Biochemist: One target phenylalanine stands out, in a helix rich in aromatics, with side chains from both of the binder's first two helices gathered around it. The target is an ArnR1-like winged helix-turn-helix domain-containing protein from a Candidatus Woesearchaeota archaeon, and the binder is an 82-residue minibinder.

Target: MKQRRSREEVIHDMLFAIQQKGGAIKPTHLLYKANLSHDALQRYLEDLIKAGLVAEEKVKGGRKNFVLQESGYHFLEQYKKFKEFSDAFGI

Starting binder: MSEEIKKRLIEFIEILIELAQFFSSDEFKNQAKLLKKLFNRYGIVTEEEVKIFFDYIDGKFEDSIKSRKEILKFLLKLVEKN

Co-folded model of the target and the binder:
């Protein structure tokens, strides 16, 4: 029984949401799509920015968007392969 | 072990190396347990080598991004020499 996502599943969902929006997403939309509390979202974003998967981009009006980096697109490709290999090995 | 299985295990472990920093400690240990099952299934190493290495992961492993990658790279070499 699994009531909540693992860390790597949450990371996948956040990056996937940004990808589905064309590579950039506003904070309120990411909060909704990631299905996280505001505090959890902030903690994950700090980690993803430090790891270089996501960057902040300032836009008009002092607001900011989160932008998927090349390493973030690469993570999504590798995560998909990880799931495919896990299924193929039956693990 | 067939070359097809060997190639796929190499690819899988290489992917785990790239993803290593993103697992929680429990999830990394779970992935190591699953790799142990695969190593046993395909006879990659002697039972003694598998037991010593994976018992370390279960017990005294000091979890860090560096140690995760070192463990996975060691396992990769075991697959390559099989």
């Amino acid at each position: 029984m699994k009531q909540r996502r693992s860390r790597e599943e949450v990371i996948h969902d956040m990056l996937f949401a940004i990808q589905q929006k064309g590579g950039a997403i506003k904070p309120t939309h990411l909060l909704y799509k990631a299905n996280l509390s505001h505090d959890a979202l902030q903690r994950y974003l700090e980690d993803l920015i430090k790891a270089g998967l996501v960057a902040e981009e300032k836009v008009k009006g002092g607001r900011k968007n989160f932008v998927l980096q090349e390493s973030g697109y690469h993570f999504l490709e590798q995560y998909k392969k990880f799931k495919e290999f896990s299924d193929a090995f039956g693990i | 072990m067939s070359e097809e299985i060997k190639k796929r295990l190499i690819e899988f472990i290489e992917i785990l190396i790239e993803l290593a920093q993103f697992f929680s400690s429990d999830e990394f240990k779970n992935q190591a347990k699953l790799l142990k099952k695969l190593f046993n299934r395909y006879g990659i190493v002697t039972e003694e080598e598998v037991k010593i290495f994976f018992d370390y992961i279960d017990g005294k492993f000091e979890d860090s991004i560096k140690s995760r990658k070192e463990i996975l790279k060691f396992l990769l070499k075991l697959v390559e020499k099989n």

Structural biologist: That is the target's Phe82. Every structure and verdict here comes from computation, not measurement. Mutations are always in the binder, and each mutant is built on the running best and compared with it.

Biochemist: Take E11D/F22I/E27G. Glu11 rests on the target's Phe85. Phe22 sits against its Ile11, Ala51, Leu53 and Phe75, while Glu27 meets its Ser6 and hydrogen-bonds to the Arg7 backbone. Any binding penalty?

Structural biologist: Yes, a large predicted penalty. Asp11 keeps its contact, but Ile22 misses Ala51 and Leu53, and Gly27 loses the hydrogen bond. Isoleucine may be too short to replace the ring, though the mutations aren't separated.

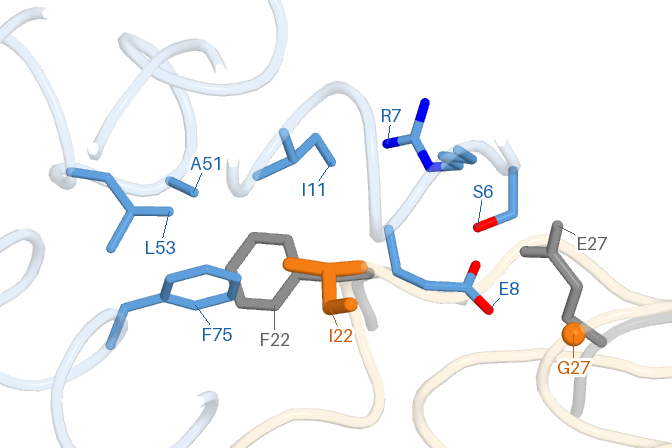
F22I and E27G near the target's Ser6, Arg7, Ile11 and Phe75, with old side chains gray, new ones orange and target residues blue. In every panel, a dashed line is a polar contact in that particular model; the text follows the consensus of the predictions, so the two can differ.

Biochemist: Ile15, in the first helix, lies against the target's Gln78, Lys81, Phe82 and Phe85. Glu27 begins the second helix, near the target's like-charged Glu8. Does I15D/E27F render the binder less effective?

Structural biologist: Yes, far less effective in the prediction. Phe27 reaches the target's Tyr79 and Phe82, but Asp15 loses Lys81 and Phe85. Burying a carboxylate beside aromatic rings probably costs more than the new contacts repay.

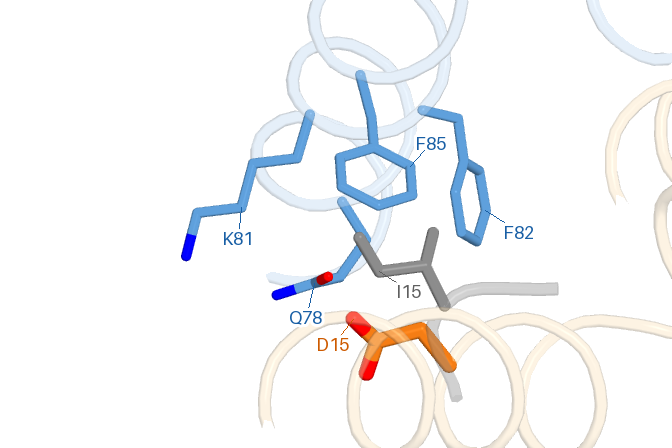
I15D among the target's Gln78, Lys81, Phe82 and Phe85.

Biochemist: Can you tell me whether I15W/E18Y/S24D improves or worsens binding? Besides Ile15, it replaces Glu18, which hydrogen-bonds to the target's His74 and Gln78, and Ser24, which grazes its Arg7.

Structural biologist: It is predicted to worsen it greatly, leaving no reliable binding arrangement. Two bulky rings may overcrowd that helix face.

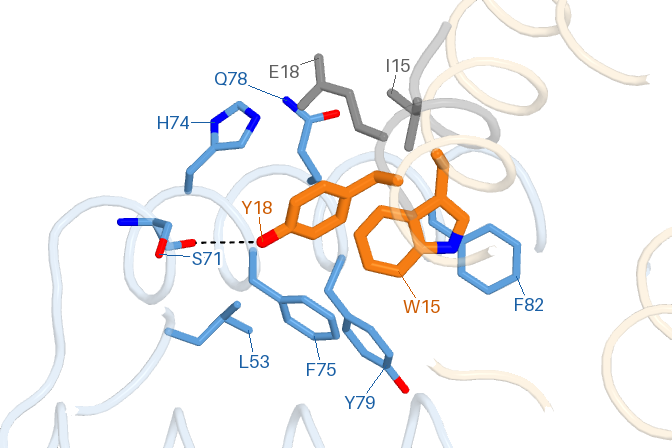
I15W and E18Y near the target's His74, Phe75, Gln78 and Phe82.

Biochemist: In R8A/I15V/N40Y, Ile15 changes again, Arg8 starts out against the target's Phe85, and Asn40 has no steady partner. Tell me plainly whether it helps or harms.

Structural biologist: It helps predicted binding and becomes the running best. Val15 keeps isoleucine's partners, Ala8 only brushes the target, and Tyr40 stays clear. The binder's Tyr42 gains the target's Phe89, though Glu18 loses its bond to Gln78. Valine seems to suit this hydrophobic spot, but the contacts don't single out a cause.

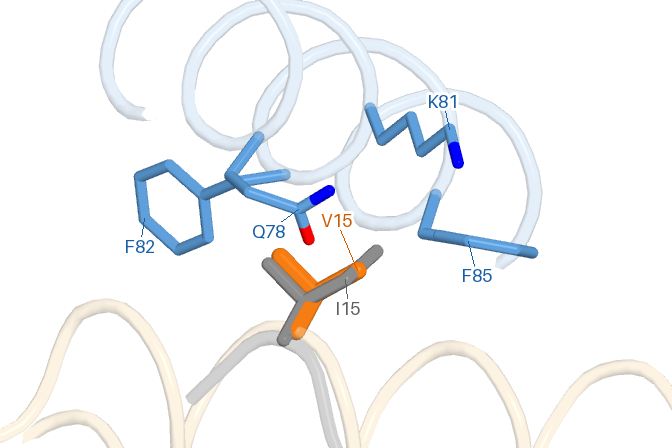
I15V beside the target's Gln78, Lys81, Phe82 and Phe85.

Biochemist: Phe22 touches the target's Ile11, Leu53 and Phe75, and Glu27 is near its Glu8. Assuming F22K/E27W were built, would it beat the running best?

Structural biologist: Probably not; it is expected to fall far short, and the complex becomes uncertain. Lysine plausibly brings an unwelcome charge into a greasy pocket, though tryptophan may contribute.

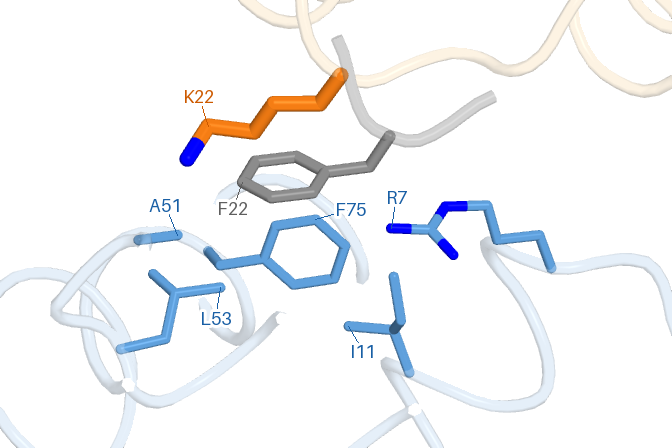
F22K with the target's Arg7, Ile11, Ala51, Leu53 and Phe75.

Biochemist: Phe12 nestles among the target's Phe82, Phe85, Phe89 and Ile91, and Phe23, in a loop, meets its Glu8 and Phe82. Any penalty from F12S/F23W/E27I, which also replaces Glu27?

Structural biologist: Yes, a heavy computed penalty, with no trustworthy placement. Small, polar serine would likely leave a cavity in that aromatic cluster, and tryptophan may crowd the loop.

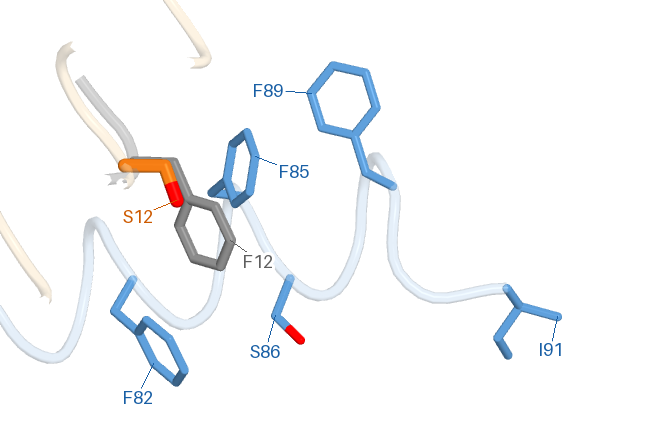
F12S amid the target's Phe82, Phe85, Phe89 and Ile91.

Biochemist: Glu11 leans on the target's Phe85, Gln31 on its Phe82, and Gln21 has no lasting contact. Does E11L/Q21H/Q31N make the binder less effective?

Structural biologist: Yes, much less, as modelled. Leu11 keeps Phe85 and His21 skims the target's Arg7, but Asn31 scarcely reaches Phe82. The binder's Leu9 and Phe12 also lose the target's Phe89 and Ile91, respectively, so the packing may loosen overall.

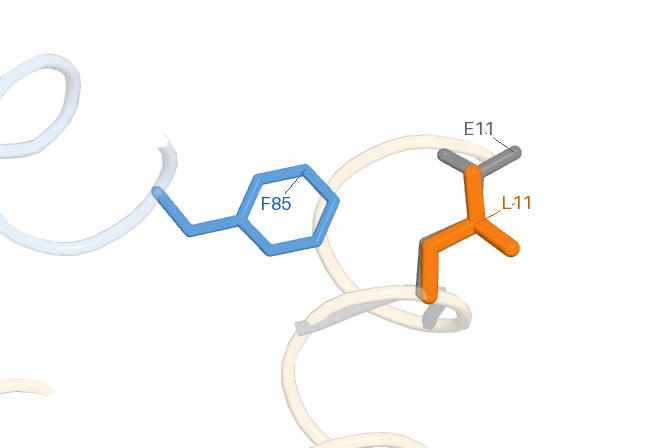
E11L next to the target's Phe85.

Biochemist: In the second helix, Leu34 touches the target's terminal Ile91, while Lys36 has no regular partner. Does L34K/K36A improve or worsen binding?

Structural biologist: It improves predicted binding, so both mutations join the running best. Lys34 still lies against Ile91 and adds a hydrogen bond to its backbone, while Ala36 stays off the target. Lysine's hydrocarbon stem and charged tip may suit that chain end, though neither mutation is seen alone.

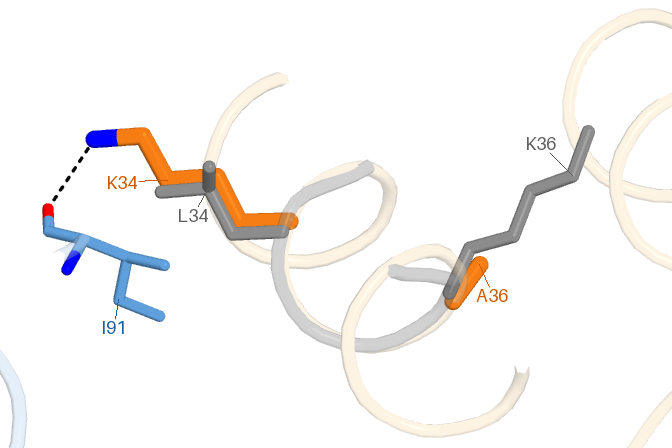
L34K and K36A, shown with the target's Ile91.

Biochemist: Leu19 contacts the target's Phe75, Gln78 and Phe82, and Phe23 shares Phe82. Plainly, does L19R/F23L help or harm?

Structural biologist: It harms predicted binding badly, and no convincing complex emerges. Arginine probably buries a charge at the centre of the interface, while leucine gives up a ring.

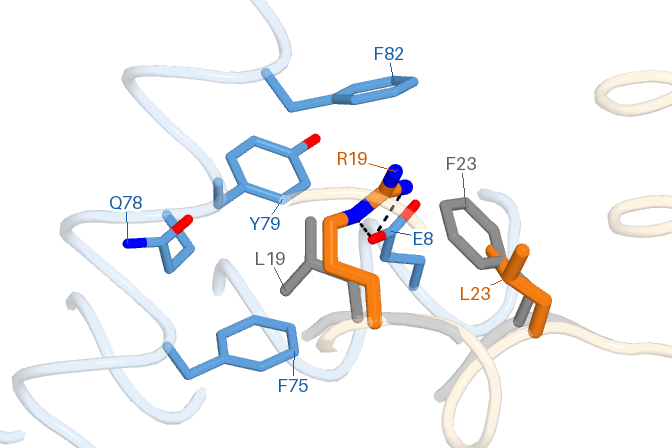
L19R and F23L near the target's Glu8, Phe75, Gln78 and Phe82.

Biochemist: Val15 sits against the target's Phe82 and Phe85, and Gln21 just brushes its Ala51. If V15Q/Q21F were built, would it beat the running best?

Structural biologist: Probably not; it trails far behind computationally, without a dependable fit. As with aspartate, a polar group at 15 may be poorly accommodated.

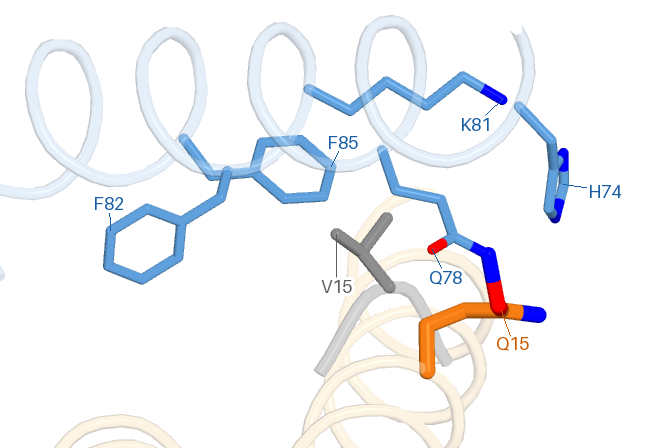
V15Q among the target's Gln78, Lys81, Phe82 and Phe85.

Biochemist: F12Y/L19F/F22Y changes Phe12 in the aromatic cluster, Leu19 at the centre and Phe22 by the target's Ile11. Any binding penalty?

Structural biologist: Yes, a steep predicted one, and the binder's position is unresolved. Though the swaps look conservative, each adds bulk, and the tyrosine hydroxyls may lack partners.

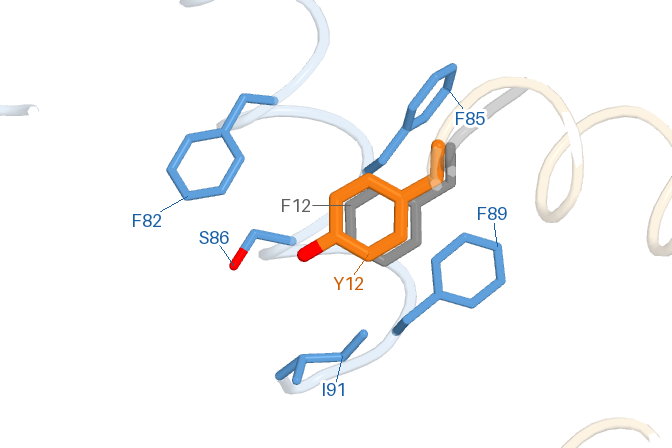
F12Y with the target's Phe82, Phe85, Ser86, Phe89 and Ile91.

Biochemist: Ala8 grazes the target's Phe85 and Phe89, while Phe22 and Phe23 cover its Phe75 and Phe82. Does A8G/F22Q/F23E leave the binder less effective?

Structural biologist: Yes, far less by prediction, with no credible docking. Polar groups replace both rings, Glu23 could repel the target's Glu8, and glycine may weaken the helix.

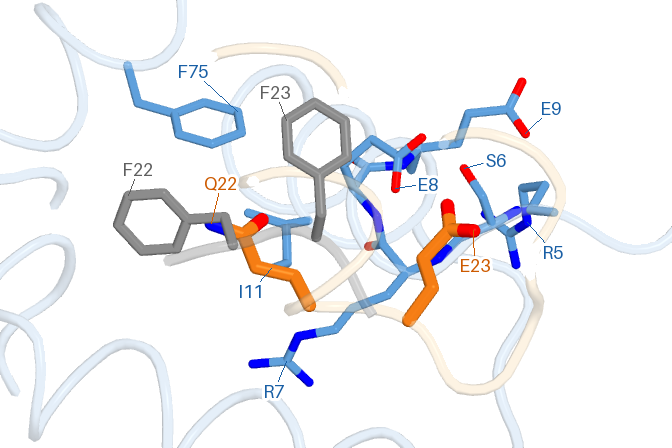
F22Q and F23E, overlaid on the earlier design's pose, near the target's Arg7, Glu8, Ile11 and Phe75.

Biochemist: Leu9 touches the target's Phe89, as does Phe12 in its cluster. Can you tell me whether L9V/F12Q improves or worsens binding?

Structural biologist: It worsens it sharply in the model, and the binder shifts. Gln12 hydrogen-bonds to the target's Phe82 backbone and keeps Phe85, but both new residues lose Phe89. A hydrogen bond seems a poor trade for aromatic packing.

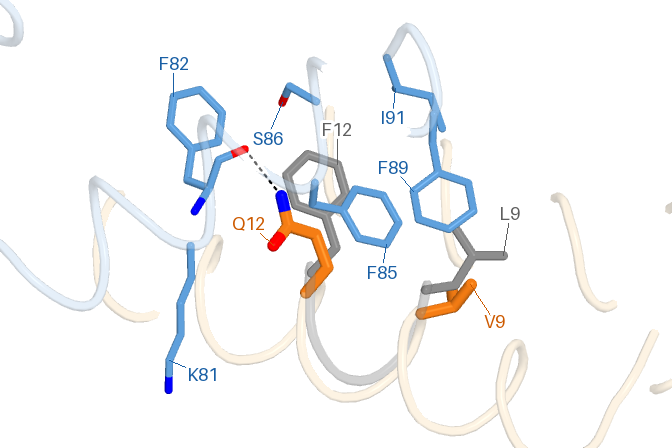
F12Q and L9V near the target's Phe82, Phe85, Phe89 and Ile91.

Biochemist: Ala8 lies at the edge of the target's Phe85 and Phe89, and Phe12 sits firmly against both. Tell me whether A8Y/F12E helps or harms.

Structural biologist: It does serious predicted harm, leaving the binding mode undefined. Glutamate probably pays dearly to shed water among those rings; tyrosine's share is unclear.

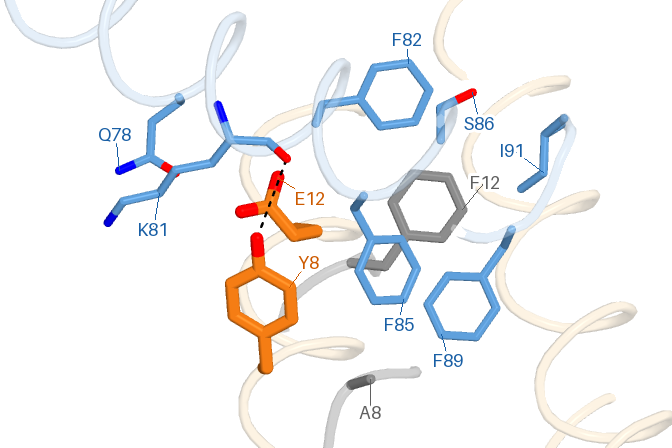
F12E and A8Y beside the target's Phe82, Phe85 and Phe89.

Biochemist: Phe12 and Val15 both meet the target's Phe82 and Phe85, and Glu18 hydrogen-bonds to its His74. Would F12D/V15Y/E18I, if built, beat the running best?

Structural biologist: Probably not; it is computed to be far weaker, with no settled orientation. Charge at 12, bulk at 15 and a lost hydrogen bond at 18 could all contribute.

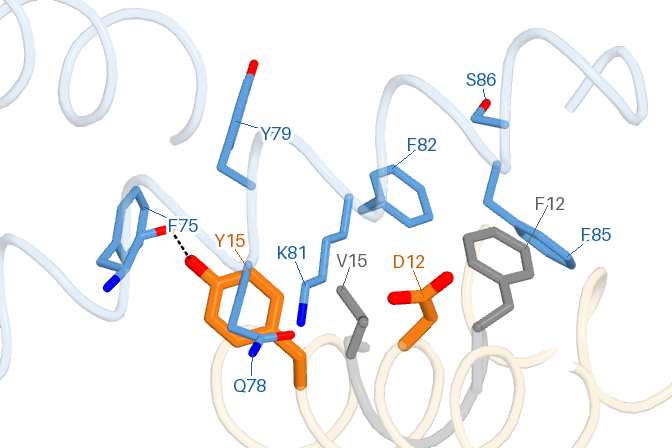
F12D and V15Y near the target's Gln78, Lys81, Phe82 and Phe85.

Biochemist: Leu16 touches the target's Phe82, and Phe22 occupies the pocket by its Ile11 and Leu53. Any penalty from L16Q/F22H?

Structural biologist: Yes, a large expected penalty, and the placement is doubtful. Both replacements are more polar, so a ring alone may not suffice at 22.

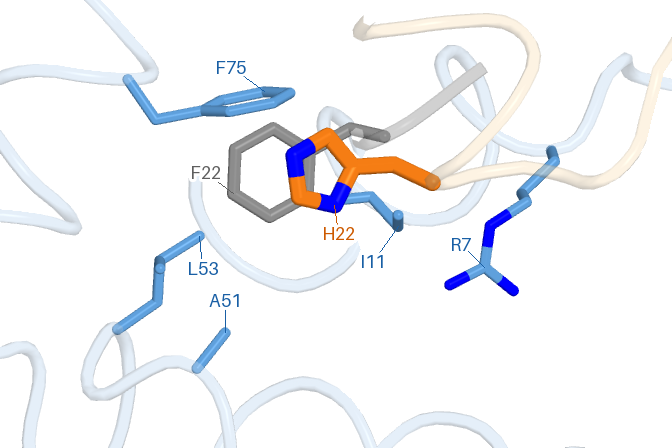
F22H, overlaid on the earlier design's pose, with the target's Ile11, Ala51, Leu53 and Phe75.

Biochemist: Glu27 touches the target's Ser6 near Glu8, while Ile44 and Lys73 make no steady contact. Does E27D/I44V/K73E render the binder less effective?

Structural biologist: No; it is predicted to be about equally effective, so the running best stays. Asp27 loses Ser6 and remains near Glu8, and the other two stay away. That Ser6 contact appears dispensable.

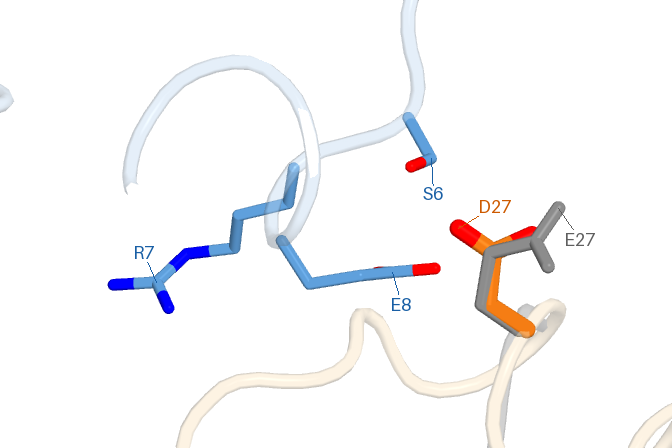
E27D near the target's Ser6, Arg7 and Glu8.

Biochemist: Which design comes out best overall?

Structural biologist: The one carrying R8A/I15V/L34K/K36A/N40Y, predicted to bind better than the start and with a confidently modelled interface.

Final binder: MSEEIKKALIEFIEVLIELAQFFSSDEFKNQAKKLAKLFYRYGIVTEEEVKIFFDYIDGKFEDSIKSRKEILKFLLKLVEKN

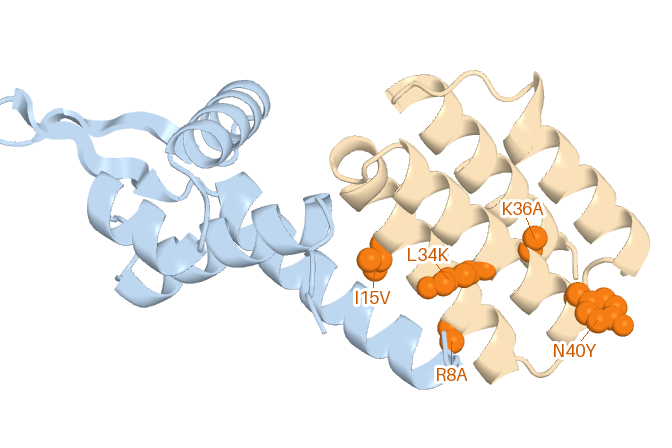
The final complex, with the target pale blue, the binder pale orange and side chains differing from the start as orange spheres.

Biochemist: So what does this target want from a binder?

Structural biologist: The predictions favor a close hydrophobic fit along its Phe75, Phe82, Phe85 and Phe89. On the binder, that means phenylalanine at 12, 22 and 23, leucine at 9, 16 and 19, and compact valine or isoleucine at 15. At the rim, they favor Glu18 toward the target's His74, Gln31 against its Phe82, Lys34 at its Ile91 and Arg41 at its Phe89 backbone, with either acidic residue tolerated at 27. Since mutations always come in groups, these preferences are inferences, but the predictions argue against charge, polarity or extra bulk in the hydrophobic centre, and against giving up its rings.